# Designing a minibinder against a Bifidobacterium ASCH domain protein

The surface covered by the binder combined exposed hydrophobic side chains, several acidic patches and stretches of accessible backbone. It belonged to an ASCH domain-containing protein from an unclassified Bifidobacterium. All structures and effects described here are unverified computational predictions, not measurements.

Target sequence: MTNSHSESDDIASRQDDIVDLASLERDEYGFPGPMRDSLVEAILEGRKTRTTSLLVEYQHDREPLPQVGKLAVVVDSEDKPVCVTRLMEVTVCKISDITDEHARGEGEGYGDVAGWRKAHEQFWESDEFREEIGDPNFKINDDTEVVCERFSVVKRL

Starting binder, 64 residues: MDEYDPNMNPPELFLFLFRLYLAARNSDNEAEIRAEMARIQRENGDRVPFFSFSRLFRRIRRRR

Folding the sequences together gives this model.
Amino acid sequence: MTNSHSESDDIASRQDDIVDLASLERDEYGFPGPMRDSLVEAILEGRKTRTTSLLVEYQHDREPLPQVGKLAVVVDSEDKPVCVTRLMEVTVCKISDITDEHARGEGEGYGDVAGWRKAHEQFWESDEFREEIGDPNFKINDDTEVVCERFSVVKRL
Amino acid sequence: MDEYDPNMNPPELFLFLFRLYLAARNSDNEAEIRAEMARIQRENGDRVPFFSFSRLFRRIRRRR
């Protein structure tokens, strides 16, 4: 941490607020190429502020949920840092409780939950994803738990 | 690595790209595979379903 007073946005404070990028976890959104380029653009323009994972991913990895306040660095299709994000909210809920607002905030172009669910469930029920979580019979239903994150860009690089 | 088939439907395209992504992270040919991924995405446009799952990519990255 390079600055103990993050509530101030004066010019001197921002110049002294050097984030050690090497210490931050790196977030890759989507596949390198047009998809990642579009998602990175959405993040920088404020259209993507949300992301979703399945609770079973954390359970499989025996990993705790991320804490509010966590910083991460977003990388582009050439693996170059483009911004730092701060985790603002973490909510575990049923996939059936996801809102259109959350689905649109994913910045993936889905206008509502129905489109969002169809696209995501096709991957989550694939043999590829089942292998990644060690459950060959994994299925999504309305009670499936998701980890909903909301983040903001706190520094552009 | 499976061969690219331009007649793949959208879910098949997404899964093929996912397998290319996994191959790229374990290959001396990463740059060539990334170029192929980008080309496939450009050729198919909106037919490729968008999925921004950074959590899974973070996990795959750590596997090394």

The binder's first helix lay against target F31, F123 and E128, and its second crossed target P32 to M35. A loop containing binder residues 50 to 53 reached toward target E108 and W124. The arginine-rich third helix faced target E25, D27, D61, E63 and E132. Each step was compared with the current lead, initially this starting design.

## Step 1: L15→Q

Our model estimated that L15→Q, in the first helix, diminished binding. Leucine had rested against target F123, S126 and E128. Glutamine hydrogen-bonded to E128 but lost touch with the other two. The new bond probably did not make up for removing a nonpolar group from the aromatic ring, and leucine stayed.

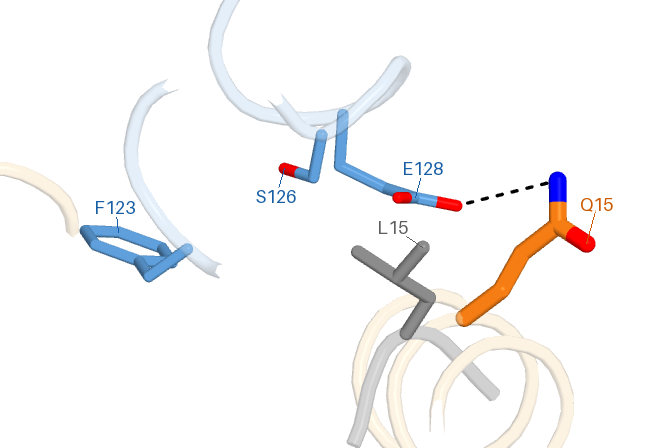
L15→Q near target F123, S126 and E128, with the old side chain gray, the new one orange and target residues blue. Each close-up shows one of several predicted models, with close polar atoms joined by dashes; the text follows the consensus of the predictions, so the two can differ.

## Step 2: F50→E, S54→I and R58→K

Together, F50→E, S54→I and R58→K pushed predicted binding downward, and none was kept. In the loop, F50 had contacted target M35, S38, L39 and E108, with a backbone hydrogen bond to Y110. Glutamate retained only M35 and a hydrogen bond to S38. In the third helix, I54 added contact with target E28, while K58 preserved the salt bridges to target E25 and D27. Losing the ring was a plausible cause, though it was not isolated here.

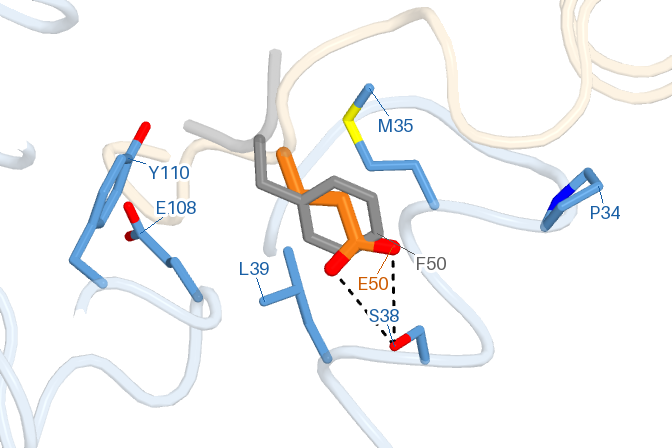
F50→E beside target M35, S38, L39, E108 and Y110.

## Step 3: F53→W

Applied to the current lead, F53→W was predicted to disfavor binding. This loop phenylalanine had touched both target F31 and F123, whereas tryptophan touched only F31. The larger ring apparently could not fit against both partners, so phenylalanine remained.

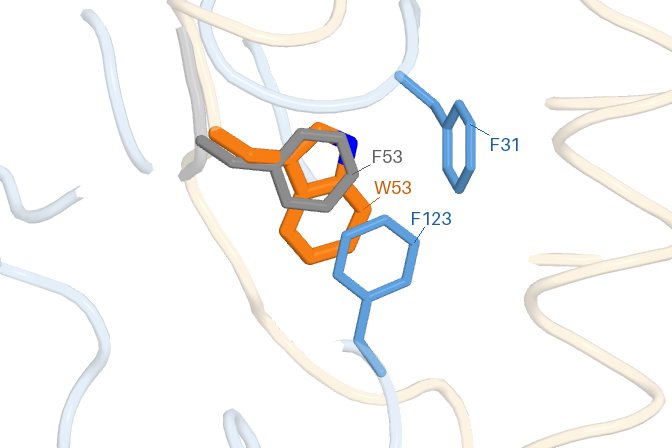
F53→W with target F31 and F123.

## Step 4: Q41→N, R55→M and R58→W

In silico, the affinity of the Q41→N, R55→M and R58→W variant fell far below that of the current lead, and it was dropped. No reliable pose emerged, so only the old contacts could be read. Q41, in the second helix, had hydrogen-bonded to the backbone of target P32 and M35. R55 had paired with target D61 and E63, and R58 with target E25 and D27. Shorter reach and lost positive charge may both have contributed.

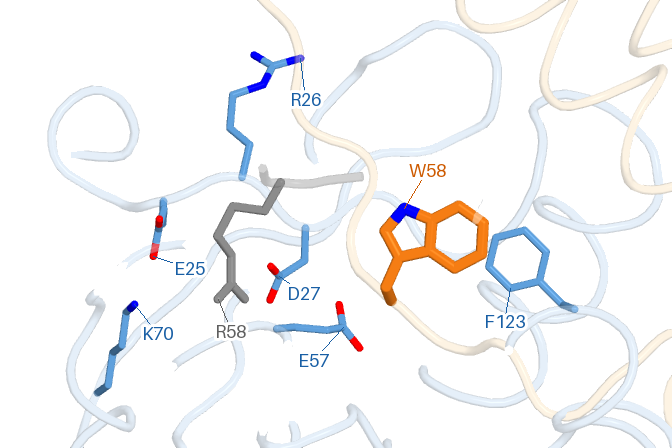
R58→W near target E25, D27 and K70, with the variant laid onto the earlier design's pose.

## Step 5: L17→Y, F51→L and S52→H

Our model estimated that L17→Y, F51→L and S52→H greatly diminished binding, and it could not place this discarded variant with confidence. L17, in the first helix, had touched target F31. In the loop, F51 had lain against target H120, F123 and W124, and S52 had hydrogen-bonded to target K48, E106 and E108. Histidine may have been too bulky for the serine's polar niche, but the three effects could not be separated.

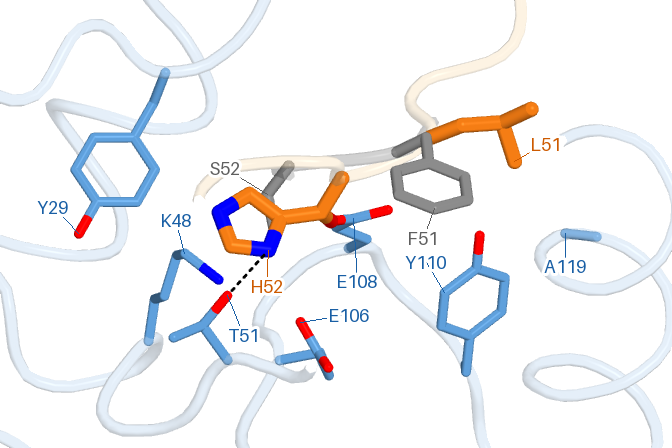
S52→H and F51→L near target K48, T51, E106 and E108.

## Step 6: M37→R, Q41→P and R61→F

Basically, M37→R, Q41→P and R61→F pushed predicted binding sharply downward, leaving no dependable pose and the lead unchanged. M37 had rested on target F31, Q41 had bonded to the target's backbone, and R61 had paired with target E28. Proline cannot donate glutamine's hydrogen bonds and tends to disrupt helices. It was one suspect, alongside a new charge in a nonpolar contact and a lost salt bridge.

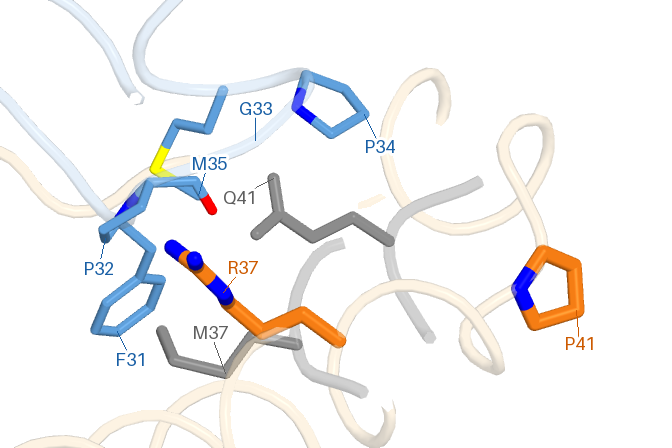
Q41→P and M37→R beside target F31 to M35, with the variant laid onto the earlier design's pose.

## Step 7: Y21→N, F51→S and R59→Y

Applied to the current lead, Y21→N, F51→S and R59→Y strongly disfavored binding in the model and were not retained. In the first helix, N21 still touched target F31 but lost tyrosine's hydrogen bond to E28 and contact with P32. S51 exchanged packing against target H120, F123 and W124 for backbone hydrogen bonds with T51 and E108. Y59 gave up salt bridges to target D61 and E132. The new polar bonds apparently could not offset these combined losses.

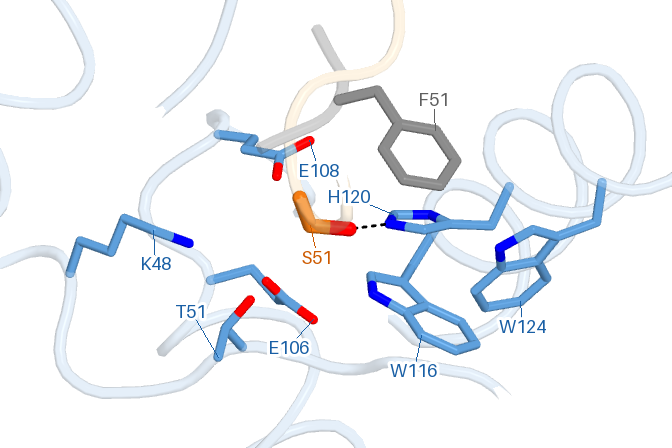
F51→S among target T51, E108, H120 and W124.

## Step 8: F14→M

In silico, the F14→M variant's affinity improved over the current lead, and it became the new lead. In the first helix, phenylalanine had touched target F31 and F123, whereas methionine touched Q122 and F123. The loop also adjusted, with binder F50 gaining packing against target Y110 and binder S52 trading a hydrogen bond to target K48 for one to T51. A flexible nonpolar chain may have let the interface settle more comfortably than a rigid ring.

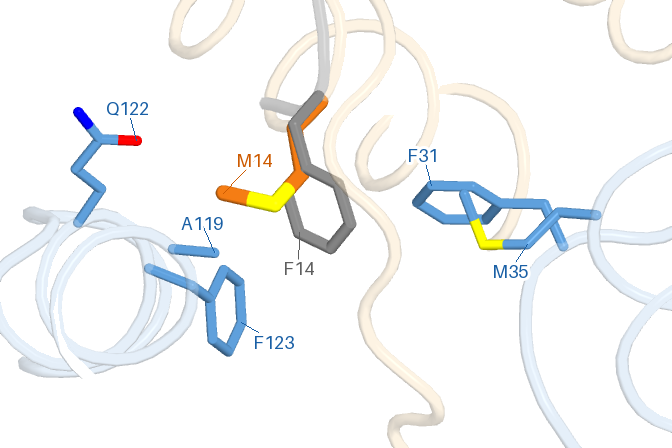
F14→M beside target F31, Q122 and F123.

## Step 9: R34→K, S54→M and R59→E

Our model estimated that R34→K, S54→M and R59→E left binding about the same, so the lead stood. In the second helix, K34 kept contact with target P32 and added a salt bridge to D79. M54 lost a hydrogen bond to target T51 but reached D27. E59 replaced salt bridges with an acid near target D61 and E63, and binder R58 lost its pairings with target E25 and D27. Either gains masked these losses, or those salt bridges were worth less than they appeared.

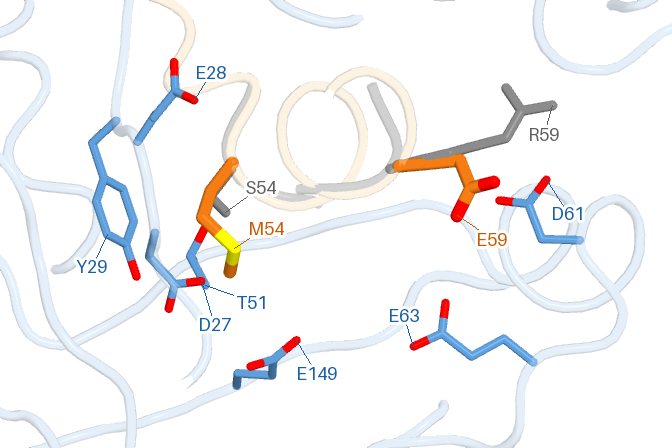
R59→E and S54→M with target D27, Y29, T51, D61 and E63.

## Step 10: F50→L

On its own, F50→L pushed predicted binding downward and was set aside. Leucine kept contact with target M35, S38 and E108 but lost L39 and Y110, including the backbone hydrogen bond. Hydrophobicity alone seemed insufficient at this loop position, where the broad ring covered more of the target.

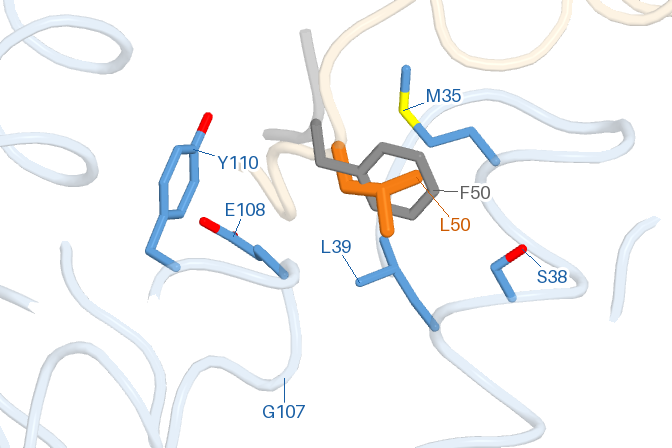
F50→L beside target M35, S38, L39, E108 and Y110.

## Step 11: F50→I, F53→Q and R62→F

Applied to the current lead, F50→I, F53→Q and R62→F were predicted to disfavor binding and were not carried forward. I50 kept the backbone bond to target Y110 but no longer packed against it or S38. Q53 left target F31 and F123 to hydrogen-bond with E57. In the third helix, F62 lost the salt bridges to target E25 and E63 and found no stable partner. Each replacement gave something up, so none could be singled out.

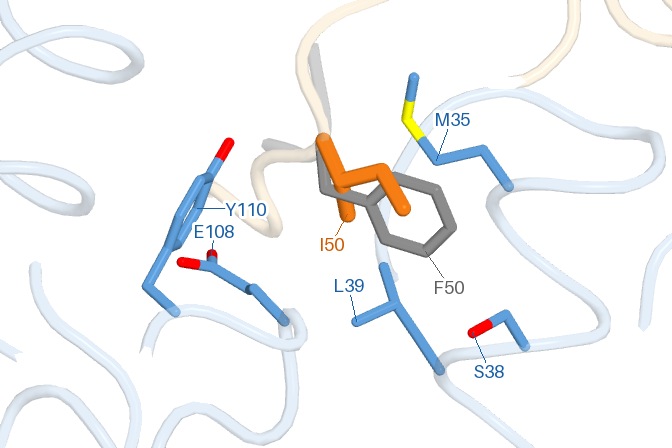
F50→I with target M35, S38, L39, E108 and Y110.

## Step 12: Y21→R, R42→L and R63→A

In silico, the affinity of the Y21→R, R42→L and R63→A variant declined steeply relative to the current lead, which was retained. R21 formed a salt bridge with target E28 but came near the positive target R36, while binder R25 lost its own pairing with E28. L42 rested on target P34, which arginine had only grazed. A63 lost a salt bridge to target E132. Crowding of positive charge around position 21 was one possible explanation.

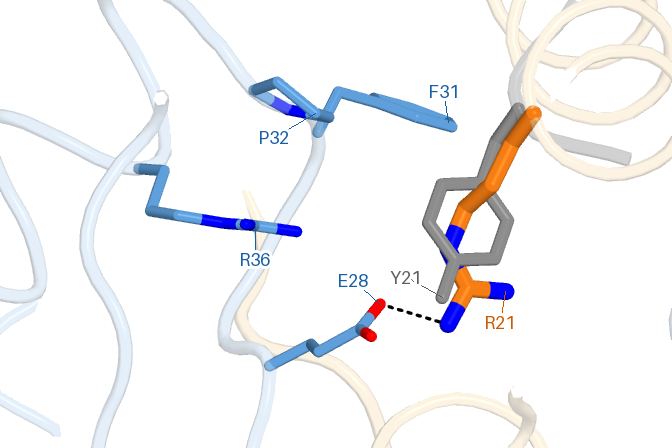
Y21→R near target E28, F31, P32 and R36.

## Step 13: R58→F

Our model estimated that R58→F greatly diminished binding, so arginine stayed. It had paired with target E25 and D27, whereas phenylalanine touched only E28, and the whole pose shifted. A neutral ring probably suited this acidic patch poorly. Since step 9 had lost the same salt bridges without a net penalty, the displacement may have mattered as much as the missing pairs.

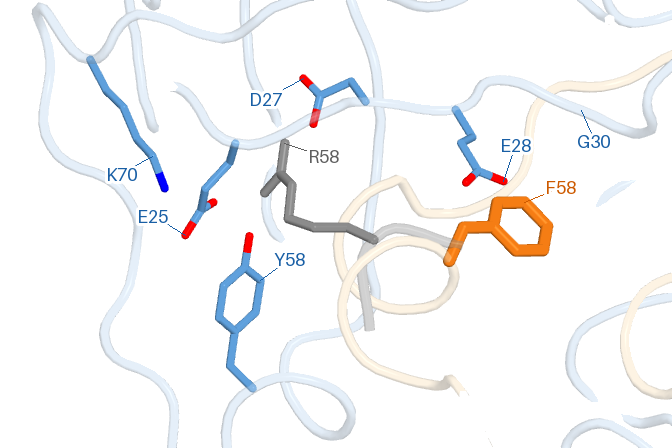
R58→F near target E25, D27, E28 and K70.

## Step 14: R34→F, F51→M and R55→K

Basically, R34→F, F51→M and R55→K pushed predicted binding upward, and all three entered the current lead. F34 rested on target P32, as arginine had. M51 kept the contacts with target H120, F123 and W124, and K55 kept the salt bridges to target D61 and E63. Elsewhere, binder M14 gained contact with target F31 and binder F18 with target E132, while a few other contacts lapsed. The chemistry suited each site, but the contacts did not reveal which replacement drove the gain.

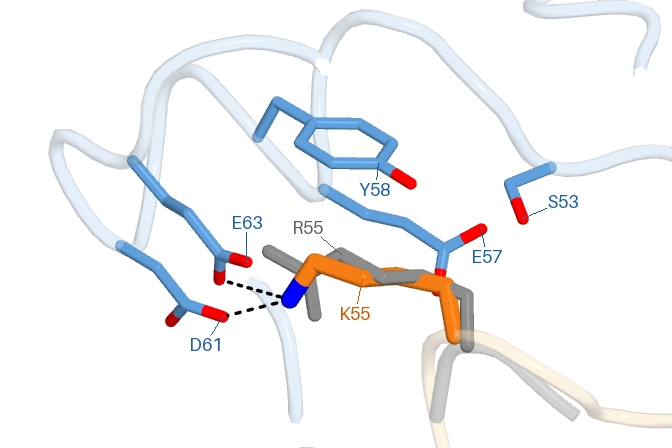
R55→K with target S53, E57, Y58, D61 and E63.

## Step 15: S54→K

Applied to the current lead, S54→K was predicted to be roughly neutral for binding and was not adopted. Lysine gave up serine's hydrogen bond to target T51 but reached D27 and formed a salt bridge with E149. Meanwhile, binder R58 switched from target D27 to E63. These exchanges seemed to cancel.

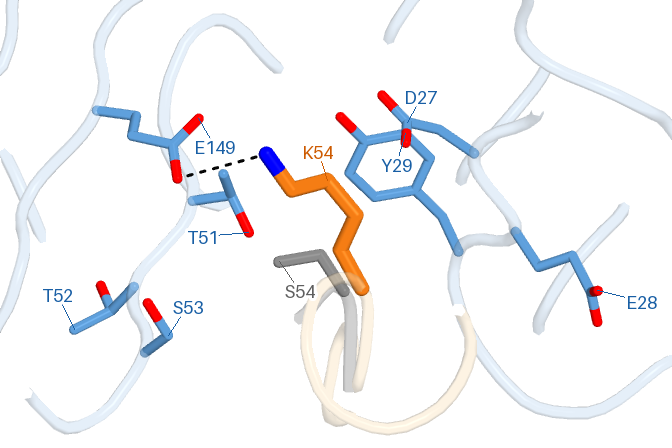
S54→K near target D27, Y29, T51 and E149.

## Step 16: F18→L, F50→L and F53→N

In silico, the affinity of the F18→L, F50→L and F53→N variant declined relative to the current lead, and the three rings stayed. In the first helix, L18 kept target F31, F123 and E128 but lost E132. L50 again lost target L39 and the bond to Y110. N53 traded target F31 and F123 for hydrogen bonds to E57 and W124. Reduced nonpolar coverage was a likely cause, though only F50→L had been tested alone.

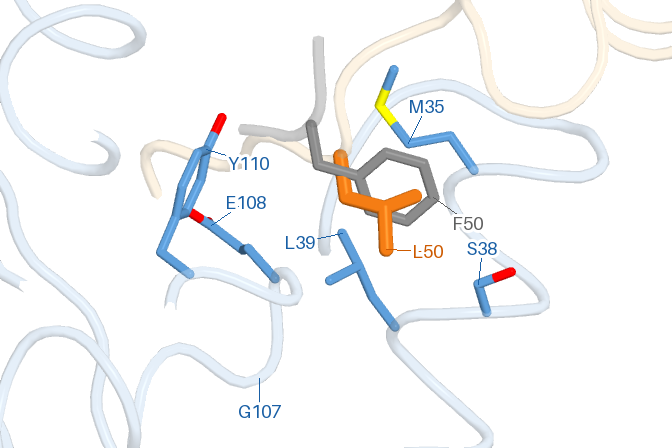
F50→L among target M35, S38, L39, E108 and Y110.

## Step 17: Y21→N, K55→I and I60→V

Our model estimated that Y21→N, K55→I and I60→V severely diminished binding, and the variant, which had no trustworthy pose, was dropped. Y21 had hydrogen-bonded to target E28 and covered F31 and P32. K55 had paired with target D61 and E63, which isoleucine cannot do. I60, in the third helix, had only brushed target E132, making the other two replacements likelier causes.

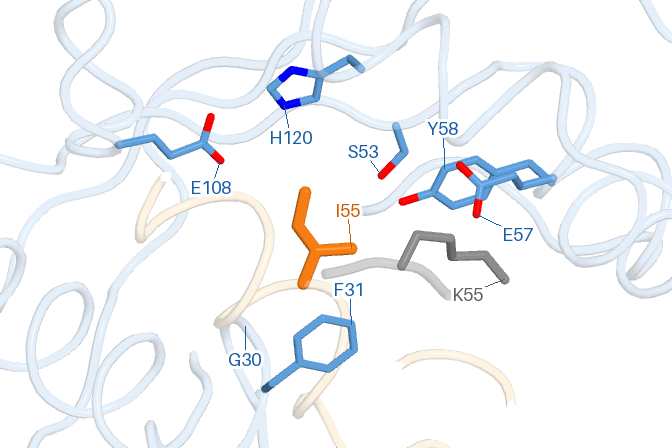
K55→I near target S53, E57 and Y58, with the variant laid onto the earlier design's pose.

## Step 18: R63→V

Basically, R63→V moved predicted binding neither up nor down, and the lead was unchanged. Arginine, near the binder's C-terminus, had formed a salt bridge with target E132, while valine made no lasting contact. That pair probably contributed little, which also made R63→A a less likely cause of the decline in step 12.

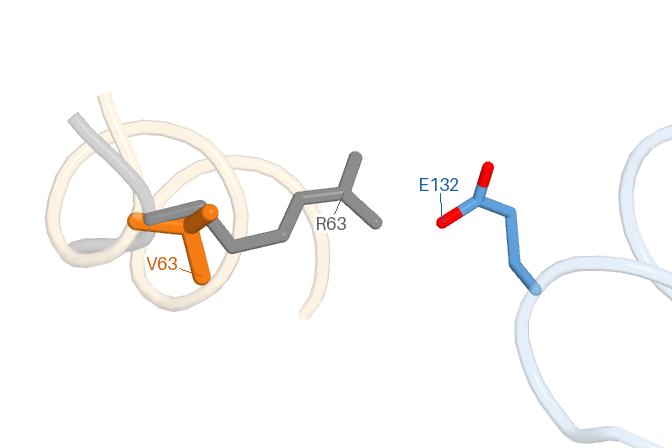
R63→V with target E132.

## The resulting design

The best design came from step 14 and carried F14→M, R34→F, F51→M and R55→K. Its interface was modelled confidently, and its predicted binding was far better than that of the start.

Final binder: MDEYDPNMNPPELMLFLFRLYLAARNSDNEAEIFAEMARIQRENGDRVPFMSFSKLFRRIRRRR

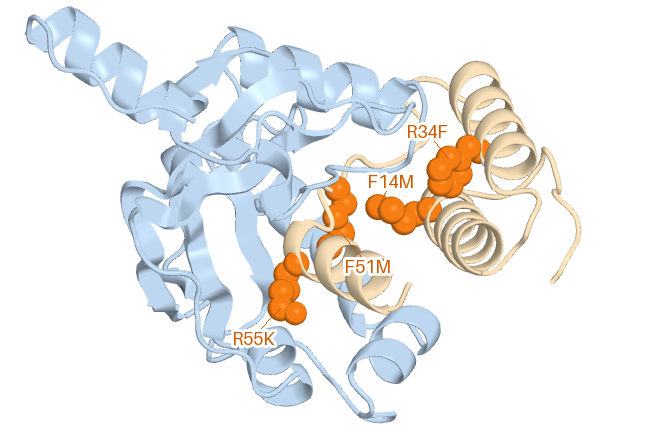
The whole final complex, with the target pale blue, the binder pale orange and the side chains that differ from the start as orange spheres.

## What this target wants from a binder

The predictions favored nonpolar coverage of target F31 and F123, supplied by binder M14, L15, F18 and F53, with phenylalanine at 50 spanning target M35, L39 and E108. Single replacements supported methionine at 14, leucine at 15 and phenylalanine at 50 and 53. Methionine at 51, against target H120, F123 and W124, and phenylalanine at 34, against target P32, were favored only as part of a group.

At the acidic patches, the predictions favored positive side chains at binder 58, facing target E25 and D27, and probably at 55, facing target D61 and E63. Binder Y21, Q41 and S52 supplied hydrogen bonds, and every variant that replaced one fared far worse, though always with other changes. Positions 54 and 63 appeared tolerant.

The predictions argued against trading nonpolar packing for polar bonds, shrinking the ring at 50, enlarging the ring at 53 or placing an aromatic side chain at 58.